Fitting a minibinder to a putative gamma-glutamylcyclotransferase

A tyrosine on a helix, with a proline-rich loop just beyond it, marks the site considered here on a putative gamma-glutamylcyclotransferase from Sordariomycetes fungi. Nearby helices add small hydrophobic side chains, a histidine and a lysine. The binder is a helical protein of 92 residues that faces this surface with its first two helices.

Target sequence: MSGEFTAFFYGTLMAPEIFYSVCYGESNPPAAIKSLHTLTPAVLHGYCRHRVQFADYPGIIAENGHSVRGIYATGLTEANMHKLDYFEGSEYERKDVKVKLLRKDGDKEVEGEEVGAVAYVFSFPEQLERGEWDFEQFRRDKMRFWARGDWKYEQGARLPDSVMRDDNTDPVPDPKDKAAIN

Starting binder: SRAAEVAAARQTLRELVGFIVRQLNLITPDTSPEELRALVDGIKTAIGSSLEQLEIIGDNPELYEQLQGFYDSDMGPEDQAELAEVAEDYLQ

A model of the two together, with the target as the first chain:
């Protein structure tokens, strides 16, 4: 039975394997379980993603004129949301938001339907770094690092910049690391 | 075809029943009440999907009735143990 909650993820939970691991304890549950959920690219307007001070992970807060690209997830049960709450910990708070689903139109993404979702918004704006967390700037700085010894960075795999742009938000966190910190 | 649909449903059912066993194995005496509710919800979700597959297959009303009973239950320790036995028997 699918659930009535929907959520918007903008960090590590954008990876389906992490999402399933948090909700079900398995990164690859049966296909029938996966089919209870949809995961769709989406954009949240009116929020900005900032780096948390002294941390490598981001938080979002309301900030006019800014937008955050992420993943819209459906079919979430109350129990799924409980697991997600535990994963996010006390630093984040559920907020009801509206997001625009994204679809491809040729080689561009275009905004489509507006839908409601729960987003995990950072609870302590004063603990965020000023300025926008810029993933492209992070990629540019990491590119310089890769040019010097990118094979050393690939802790088990070689990663082109396009792969890192598409599916990794942070090279450090997984559910185990976050739970161990909290 | 009907035969292909039934074969796919049988495979899906075996995967779901395996998932149920693995989820039941995560329940321990140290499992918090909140964590237990989440595990039970996931197990009941898998039972619901299993019932759908059994409807497609159509030849095992006994298993259907058993799973429906667990779906409707509180899934207390006795239900958990009985479900594990039913699921493991089905797999072998």
């Amino acid at each position: 039975m699918s659930g009535e909650f929907t959520a918007f993820f903008y960090g590590t939970l954008m990876a389906p394997e992490i999402f399933y691991s948090v909700c079900y304890g398995e990164s690859n549950p049966p296909a029938a379980i996966k089919s209870l959920h949809t995961l769709t690219p989406a954009v949240l307007h009116g929020y900005c993603r900032h780096r948390v001070q002294f941390a490598d992970y981001p938080g979002i807060i309301a900030e006019n004129g800014h937008s955050v690209r992420g993943i819209y997830a459906t079919g979430l049960t109350e129990a799924n949301m409980h697991k997600l709450d535990y994963f996010e910990g006390s630093e984040y708070e559920r907020k009801d938001v509206k997001v625009k689903l994204l679809r491809k139109d040729g080689d561009k993404e275009v905004e489509g339907e507006e839908v409601g979702a729960v987003a995990y918004v950072f609870s302590f704006p004063e603990q965020l770094e000023r300025g926008e967390w810029d993933f492209e700037q992070f990629r540019r700085d990491k590119m310089r690092f890769w040019a010097r010894g990118d094979w050393k960075y690939e802790q088990g795999a070689r990663l082109p910049d396009s792969v890192m742009r598409d599916d990794n938000t942070d090279p450090v966190p997984d559910p185990k690391d976050k739970a161990a910190i909290n | 075809s009907r035969a292909a649909e039934v074969a796919a449903a049988r495979q899906t059912l075996r995967e779901l029943v395996g998932f149920i066993v693995r989820q039941l194995n995560l329940i321990t005496p140290d499992t918090s009440p909140e964590e237990l509710r989440a595990l039970v919800d996931g197990i009941k979700t898998a039972i619901g999907s299993s019932l759908e597959q059994l409807e497609i297959i159509g030849d095992n009303p006994e298993l259907y009735e058993q799973l429906q009973g667990f779906y409707d239950s509180d899934m207390g320790p006795e239900d958990q143990a009985e479900l594990a036995e039913v699921a493991e028997d089905y797999l072998q």

In each round, a script mutates the best design so far, the incumbent, and the variant is ranked against it. All structures and binding changes here are computed predictions, not laboratory observations.

Q: Round 1 changes Phe19 to Ile on binder helix 1, where the ring lies against the target's Tyr24, Glu26, Pro30 and Ile33. Does this give the target a stronger partner?

A: No, a weaker one is predicted, and the starting design stays. The variant has no reliable bound arrangement, but isoleucine probably cannot cover the surface that the broad ring does.

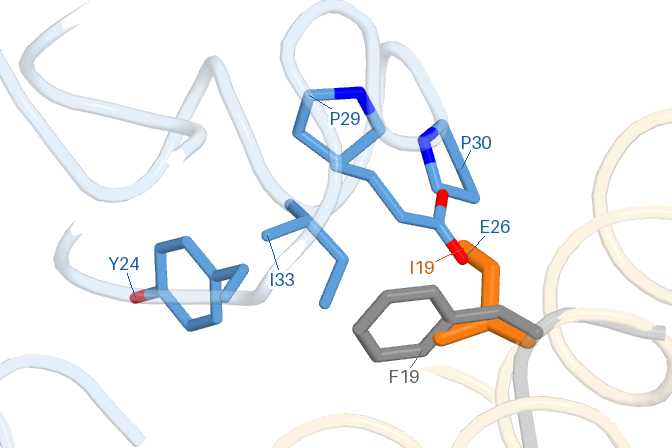
Phe19 to Ile, overlaid on the earlier pose near target Tyr24, Pro30 and Ile33, with the old side chain gray, the new one orange and target residues blue. Only one of the repeated predictions is pictured each time, with dashes for its possible hydrogen bonds; the text goes by what most predictions agree on, which may be fewer bonds.

Q: Round 2 pairs Glu15 to Arg with Arg37 to Val. Glu15, on helix 1, touches target Pro30, while Arg37, on helix 2, has no lasting contact. What does the pair do to binding?

A: It impairs predicted binding and is dropped. The variant's placement is uncertain, so contacts cannot tell us which mutation is responsible.

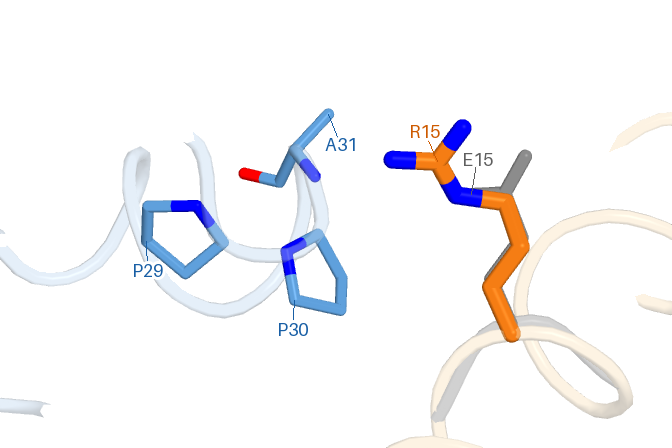
Glu15 to Arg, overlaid on the earlier pose beside target Pro29, Pro30 and Ala31.

Q: Round 3 changes Ala81 to Arg on helix 4, away from the interface. Claim: this makes a better binder. Agree or disagree?

A: Disagree; predicted binding is about equal, so alanine stays. The arginine finds no steady partner on the target either.

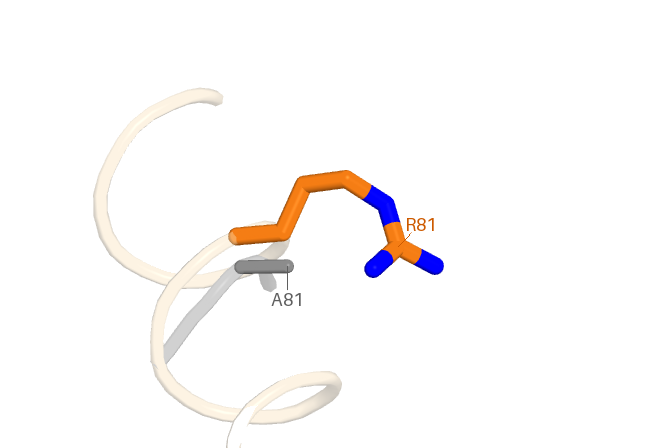
Ala81 to Arg, with no target residue close enough to draw.

Q: Round 4 changes Phe19 to Val, again replacing the ring that touches target Tyr24 and Pro30. Is it true that this variant binds more poorly?

A: Yes, according to the prediction, so phenylalanine stays. No dependable complex emerges. Like isoleucine, valine is short and branched, which suggests that hydrophobicity alone is not enough here.

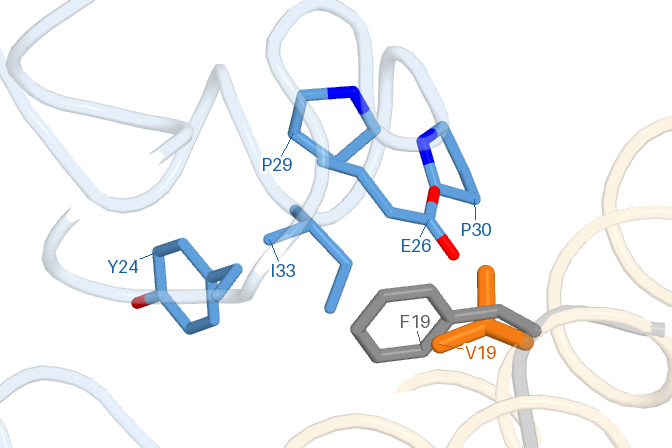
Phe19 to Val, overlaid on the earlier pose near target Tyr24, Glu26, Pro30 and Ile33.

Q: Round 5 combines Leu16 to Phe with Glu34 to Arg. Leu16, on helix 1, meets target Ala32 and Ile33, and Glu34, on helix 2, meets target His82. Would binding be weaker or stronger?

A: Weaker, the prediction says, and neither mutation is kept. How the variant sits is unclear. A rigid ring might crowd the leucine's space, but this round cannot separate the two changes.

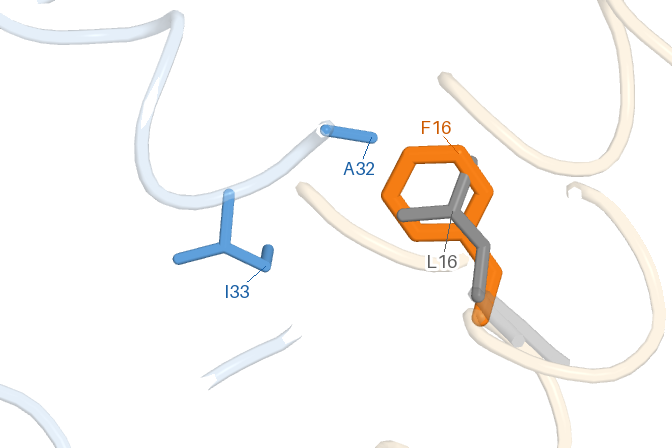
Leu16 to Phe beside target Ala32 and Ile33.

Q: Round 6 changes Asp41 to Glu on helix 2. The aspartate hydrogen-bonds to target Thr77 and rests on Ala79. Should this count as a gain of binding?

A: Yes, it gains predicted binding and becomes the incumbent. Glu41 still rests on Ala79 and now hydrogen-bonds to its backbone in place of Thr77, while binder Ala38 loses contact with target Lys83. The extra methylene probably brings that backbone within reach.

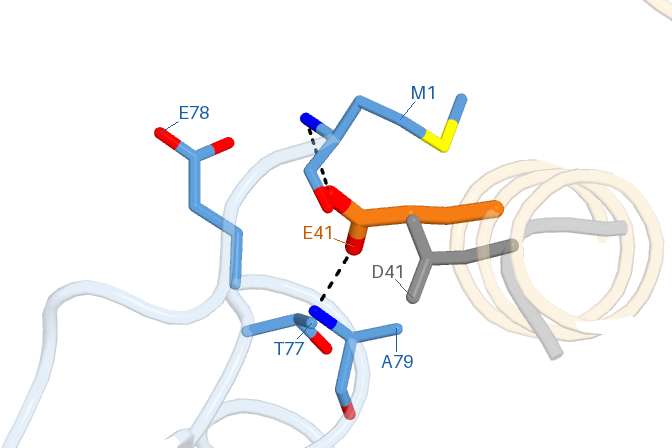
Asp41 to Glu with target Met1, Thr77, Glu78 and Ala79.

Q: Round 7 changes Ser49 to Leu on helix 2, where serine only grazes target Leu36. Does the target get a stronger partner?

A: Yes, a far stronger one is predicted, and Leu49 is carried forward with Glu41. The leucine settles against target Ala32 and Leu36, likely burying hydrophobic surface that a small, polar serine leaves exposed. Glu41 also picks up a contact with target Met1 and a hydrogen bond to Thr77.

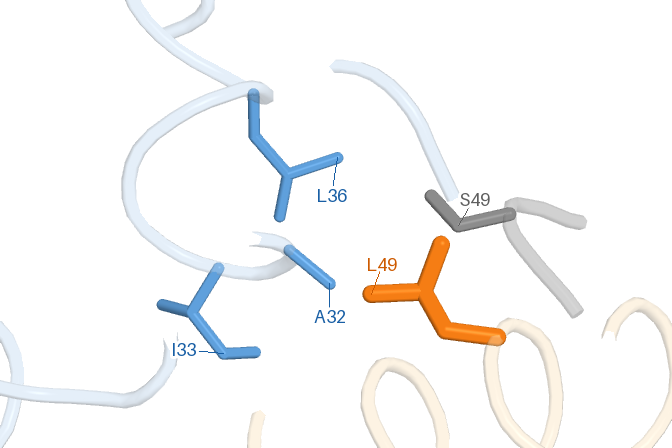
Ser49 to Leu with target Ala32, Ile33 and Leu36.

Q: Round 8 changes Glu15 to Asp, shortening the side chain that lies on target Pro30. What does this do to binding?

A: It leaves computed binding essentially unchanged, and Glu15 stays. Aspartate still reaches Pro30, so either length seems adequate. Glu41's contact with target Met1 disappears at no evident cost.

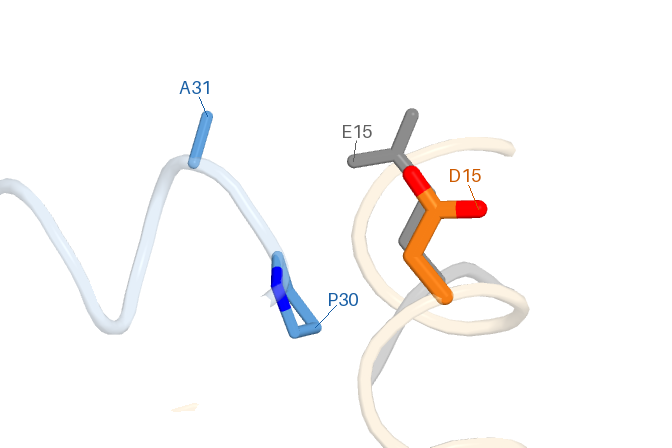
Glu15 to Asp beside target Pro30 and Ala31.

Q: Round 9 changes Leu26 to Phe on helix 1, where leucine makes no consistent target contact. Claim: the variant beats the incumbent. Agree or disagree?

A: Disagree; the two are modelled as about equal, and Leu26 remains. The ring reaches target Gly25, while Glu41 again loses target Met1. An added contact need not bring an advantage.

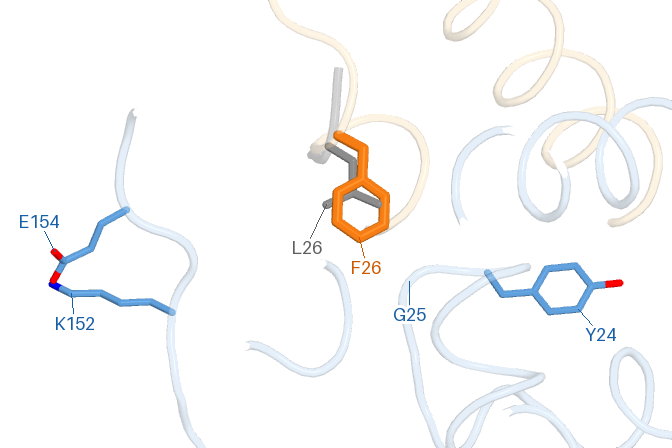
Leu26 to Phe with target Tyr24, Gly25, Lys152 and Glu154.

Q: Round 10 changes Glu34 to Asp, where the binder touches target His82. Is it true that the shorter acid binds more poorly?

A: No, predicted binding is comparable, and the incumbent holds. Aspartate keeps the His82 contact, so length seems unimportant here. Glu41's contact with target Met1 drops out once more.

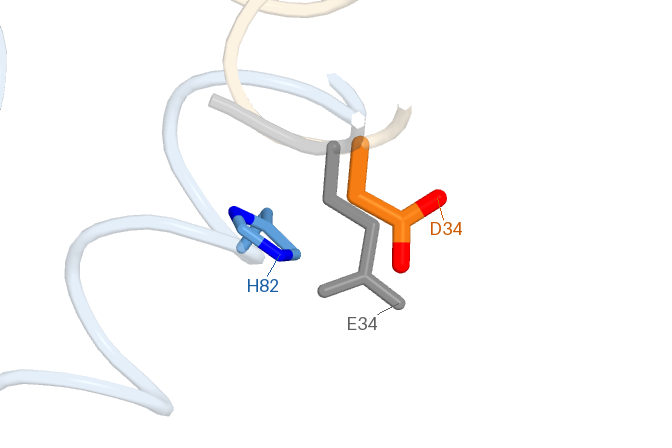
Glu34 to Asp beside target His82.

Q: Round 11 combines Leu39 to Asp with Gly42 to Ile, both on helix 2. Leu39 just brushes target Lys83, and Gly42 has no stable contact. Would binding be weaker or stronger?

A: Stronger, by prediction, and both mutations join the incumbent. Asp39 forms a salt bridge with Lys83, Ile42 fits against target Tyr24 and Ala79, and binder Phe19 adds a contact with target Pro29. Charge pairing, filling the space left by glycine, or both could explain the gain.

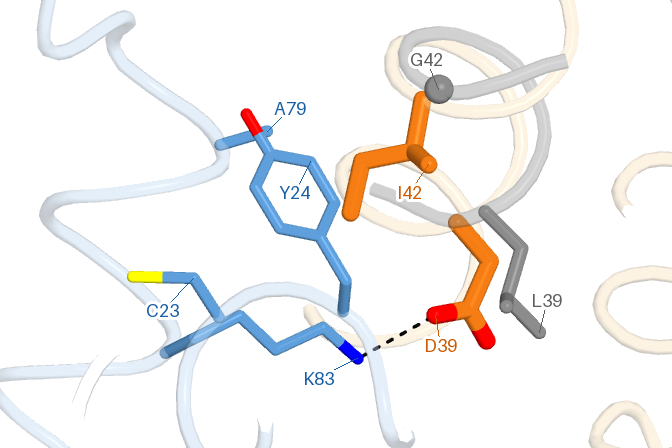
Gly42 to Ile and Leu39 to Asp with target Cys23, Tyr24, Ala79 and Lys83.

Q: Round 12 changes Glu41 to Gln. The glutamate lies on target Ala79 and hydrogen-bonds to its backbone and to Thr77. Is this a gain-of-binding variant?

A: No, the predicted effect is neutral, and Glu41 stays. Glutamine loses the Thr77 bond but keeps both Ala79 interactions. Given the poorer showing of aspartate, reach appears to matter more than charge.

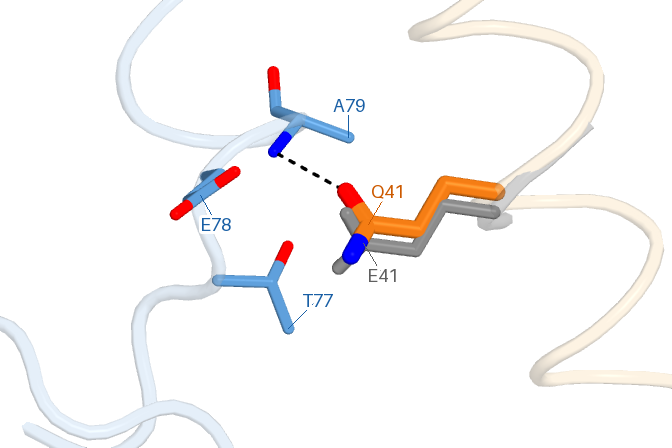
Glu41 to Gln with target Thr77, Glu78 and Ala79.

Q: Round 13 changes Asp39 to Ser, replacing the acid paired with target Lys83. Does this give the target a stronger partner?

A: No, an equivalent one is predicted, and Asp39 is retained. Serine makes no lasting contact, so the salt bridge looks dispensable. That points to Ile42 as the likelier source of the gain in round 11.

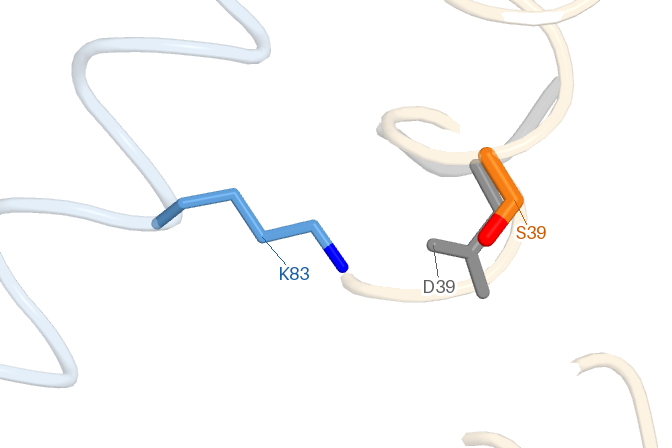
Asp39 to Ser near target Lys83.

Q: Round 14 changes Glu34 to Arg on its own. In the incumbent, this glutamate only skims target His82. What does reversing the charge do?

A: Predicted binding stays about the same, and the mutation is not adopted. Arginine lies against His82, which apparently accepts either charge nearby. This casts suspicion on Leu16 to Phe in round 5, although the surrounding design has since changed.

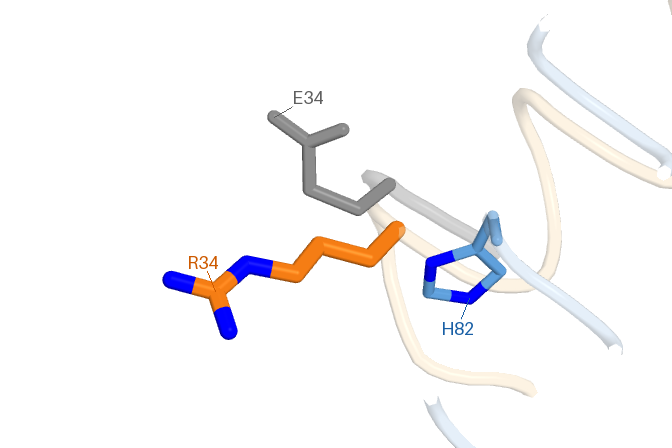
Glu34 to Arg beside target His82.

Q: Round 15 changes Gln23 to Ile on helix 1, where glutamine hydrogen-bonds to the backbone of target Tyr24. Claim: this is a better binder. Agree or disagree?

A: Disagree; computed binding is about equal, and Gln23 stays. Isoleucine cannot make that bond and scarcely meets Tyr24. Binder Leu49 gains a contact with target Ile33, while Phe19 loses target Pro29. The bond may contribute little, or these shifts may offset its loss.

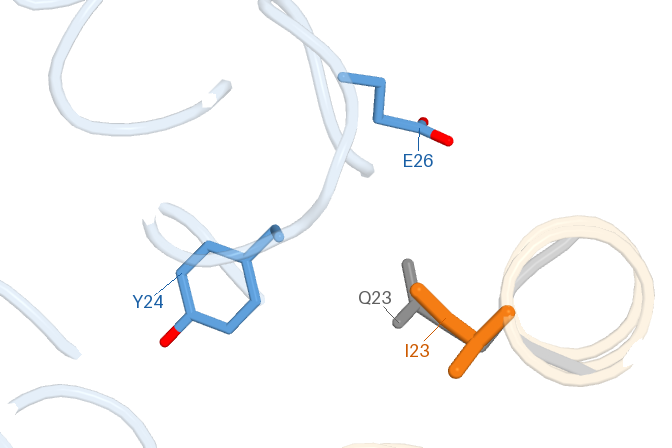
Gln23 to Ile with target Tyr24 and Glu26.

The best design overall is the one from round 11, carrying Leu39 to Asp, Asp41 to Glu, Gly42 to Ile and Ser49 to Leu. It is predicted to bind far better than the start, and its interface is modelled with confidence.

Final binder: SRAAEVAAARQTLRELVGFIVRQLNLITPDTSPEELRADVEIIKTAIGLSLEQLEIIGDNPELYEQLQGFYDSDMGPEDQAELAEVAEDYLQ

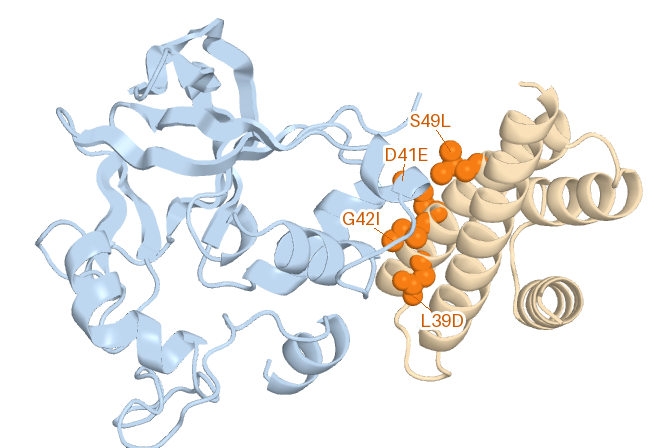
The whole final complex, with the target pale blue, the binder pale orange and side chains that differ from the start as orange spheres.

What does this target want from a binder? On helix 1, the predictions favor a broad aromatic ring at position 19, spanning target Tyr24, Glu26, Pro29, Pro30 and Ile33, and probably leucine at 16 against target Ala32 and Ile33. On helix 2, they favor a hydrophobic side chain such as leucine at 49 near target Ala32, and a glutamate or glutamine at 41, long enough to reach the backbone of target Ala79. They most likely also favor isoleucine at 42, between target Tyr24 and Ala79.

Salt bridges from binder Arg22 to target Glu26 and from binder Glu35 to target Lys83 are present in the model, but their value is untested. Binder positions 23, 26, 34, 39 and 81 tolerate the single changes tried, as does 15 when it stays acidic. The predictions argue against shrinking Phe19 to a branched aliphatic residue, against pairing Arg15 with Val37 and, less certainly, against enlarging Leu16 to phenylalanine.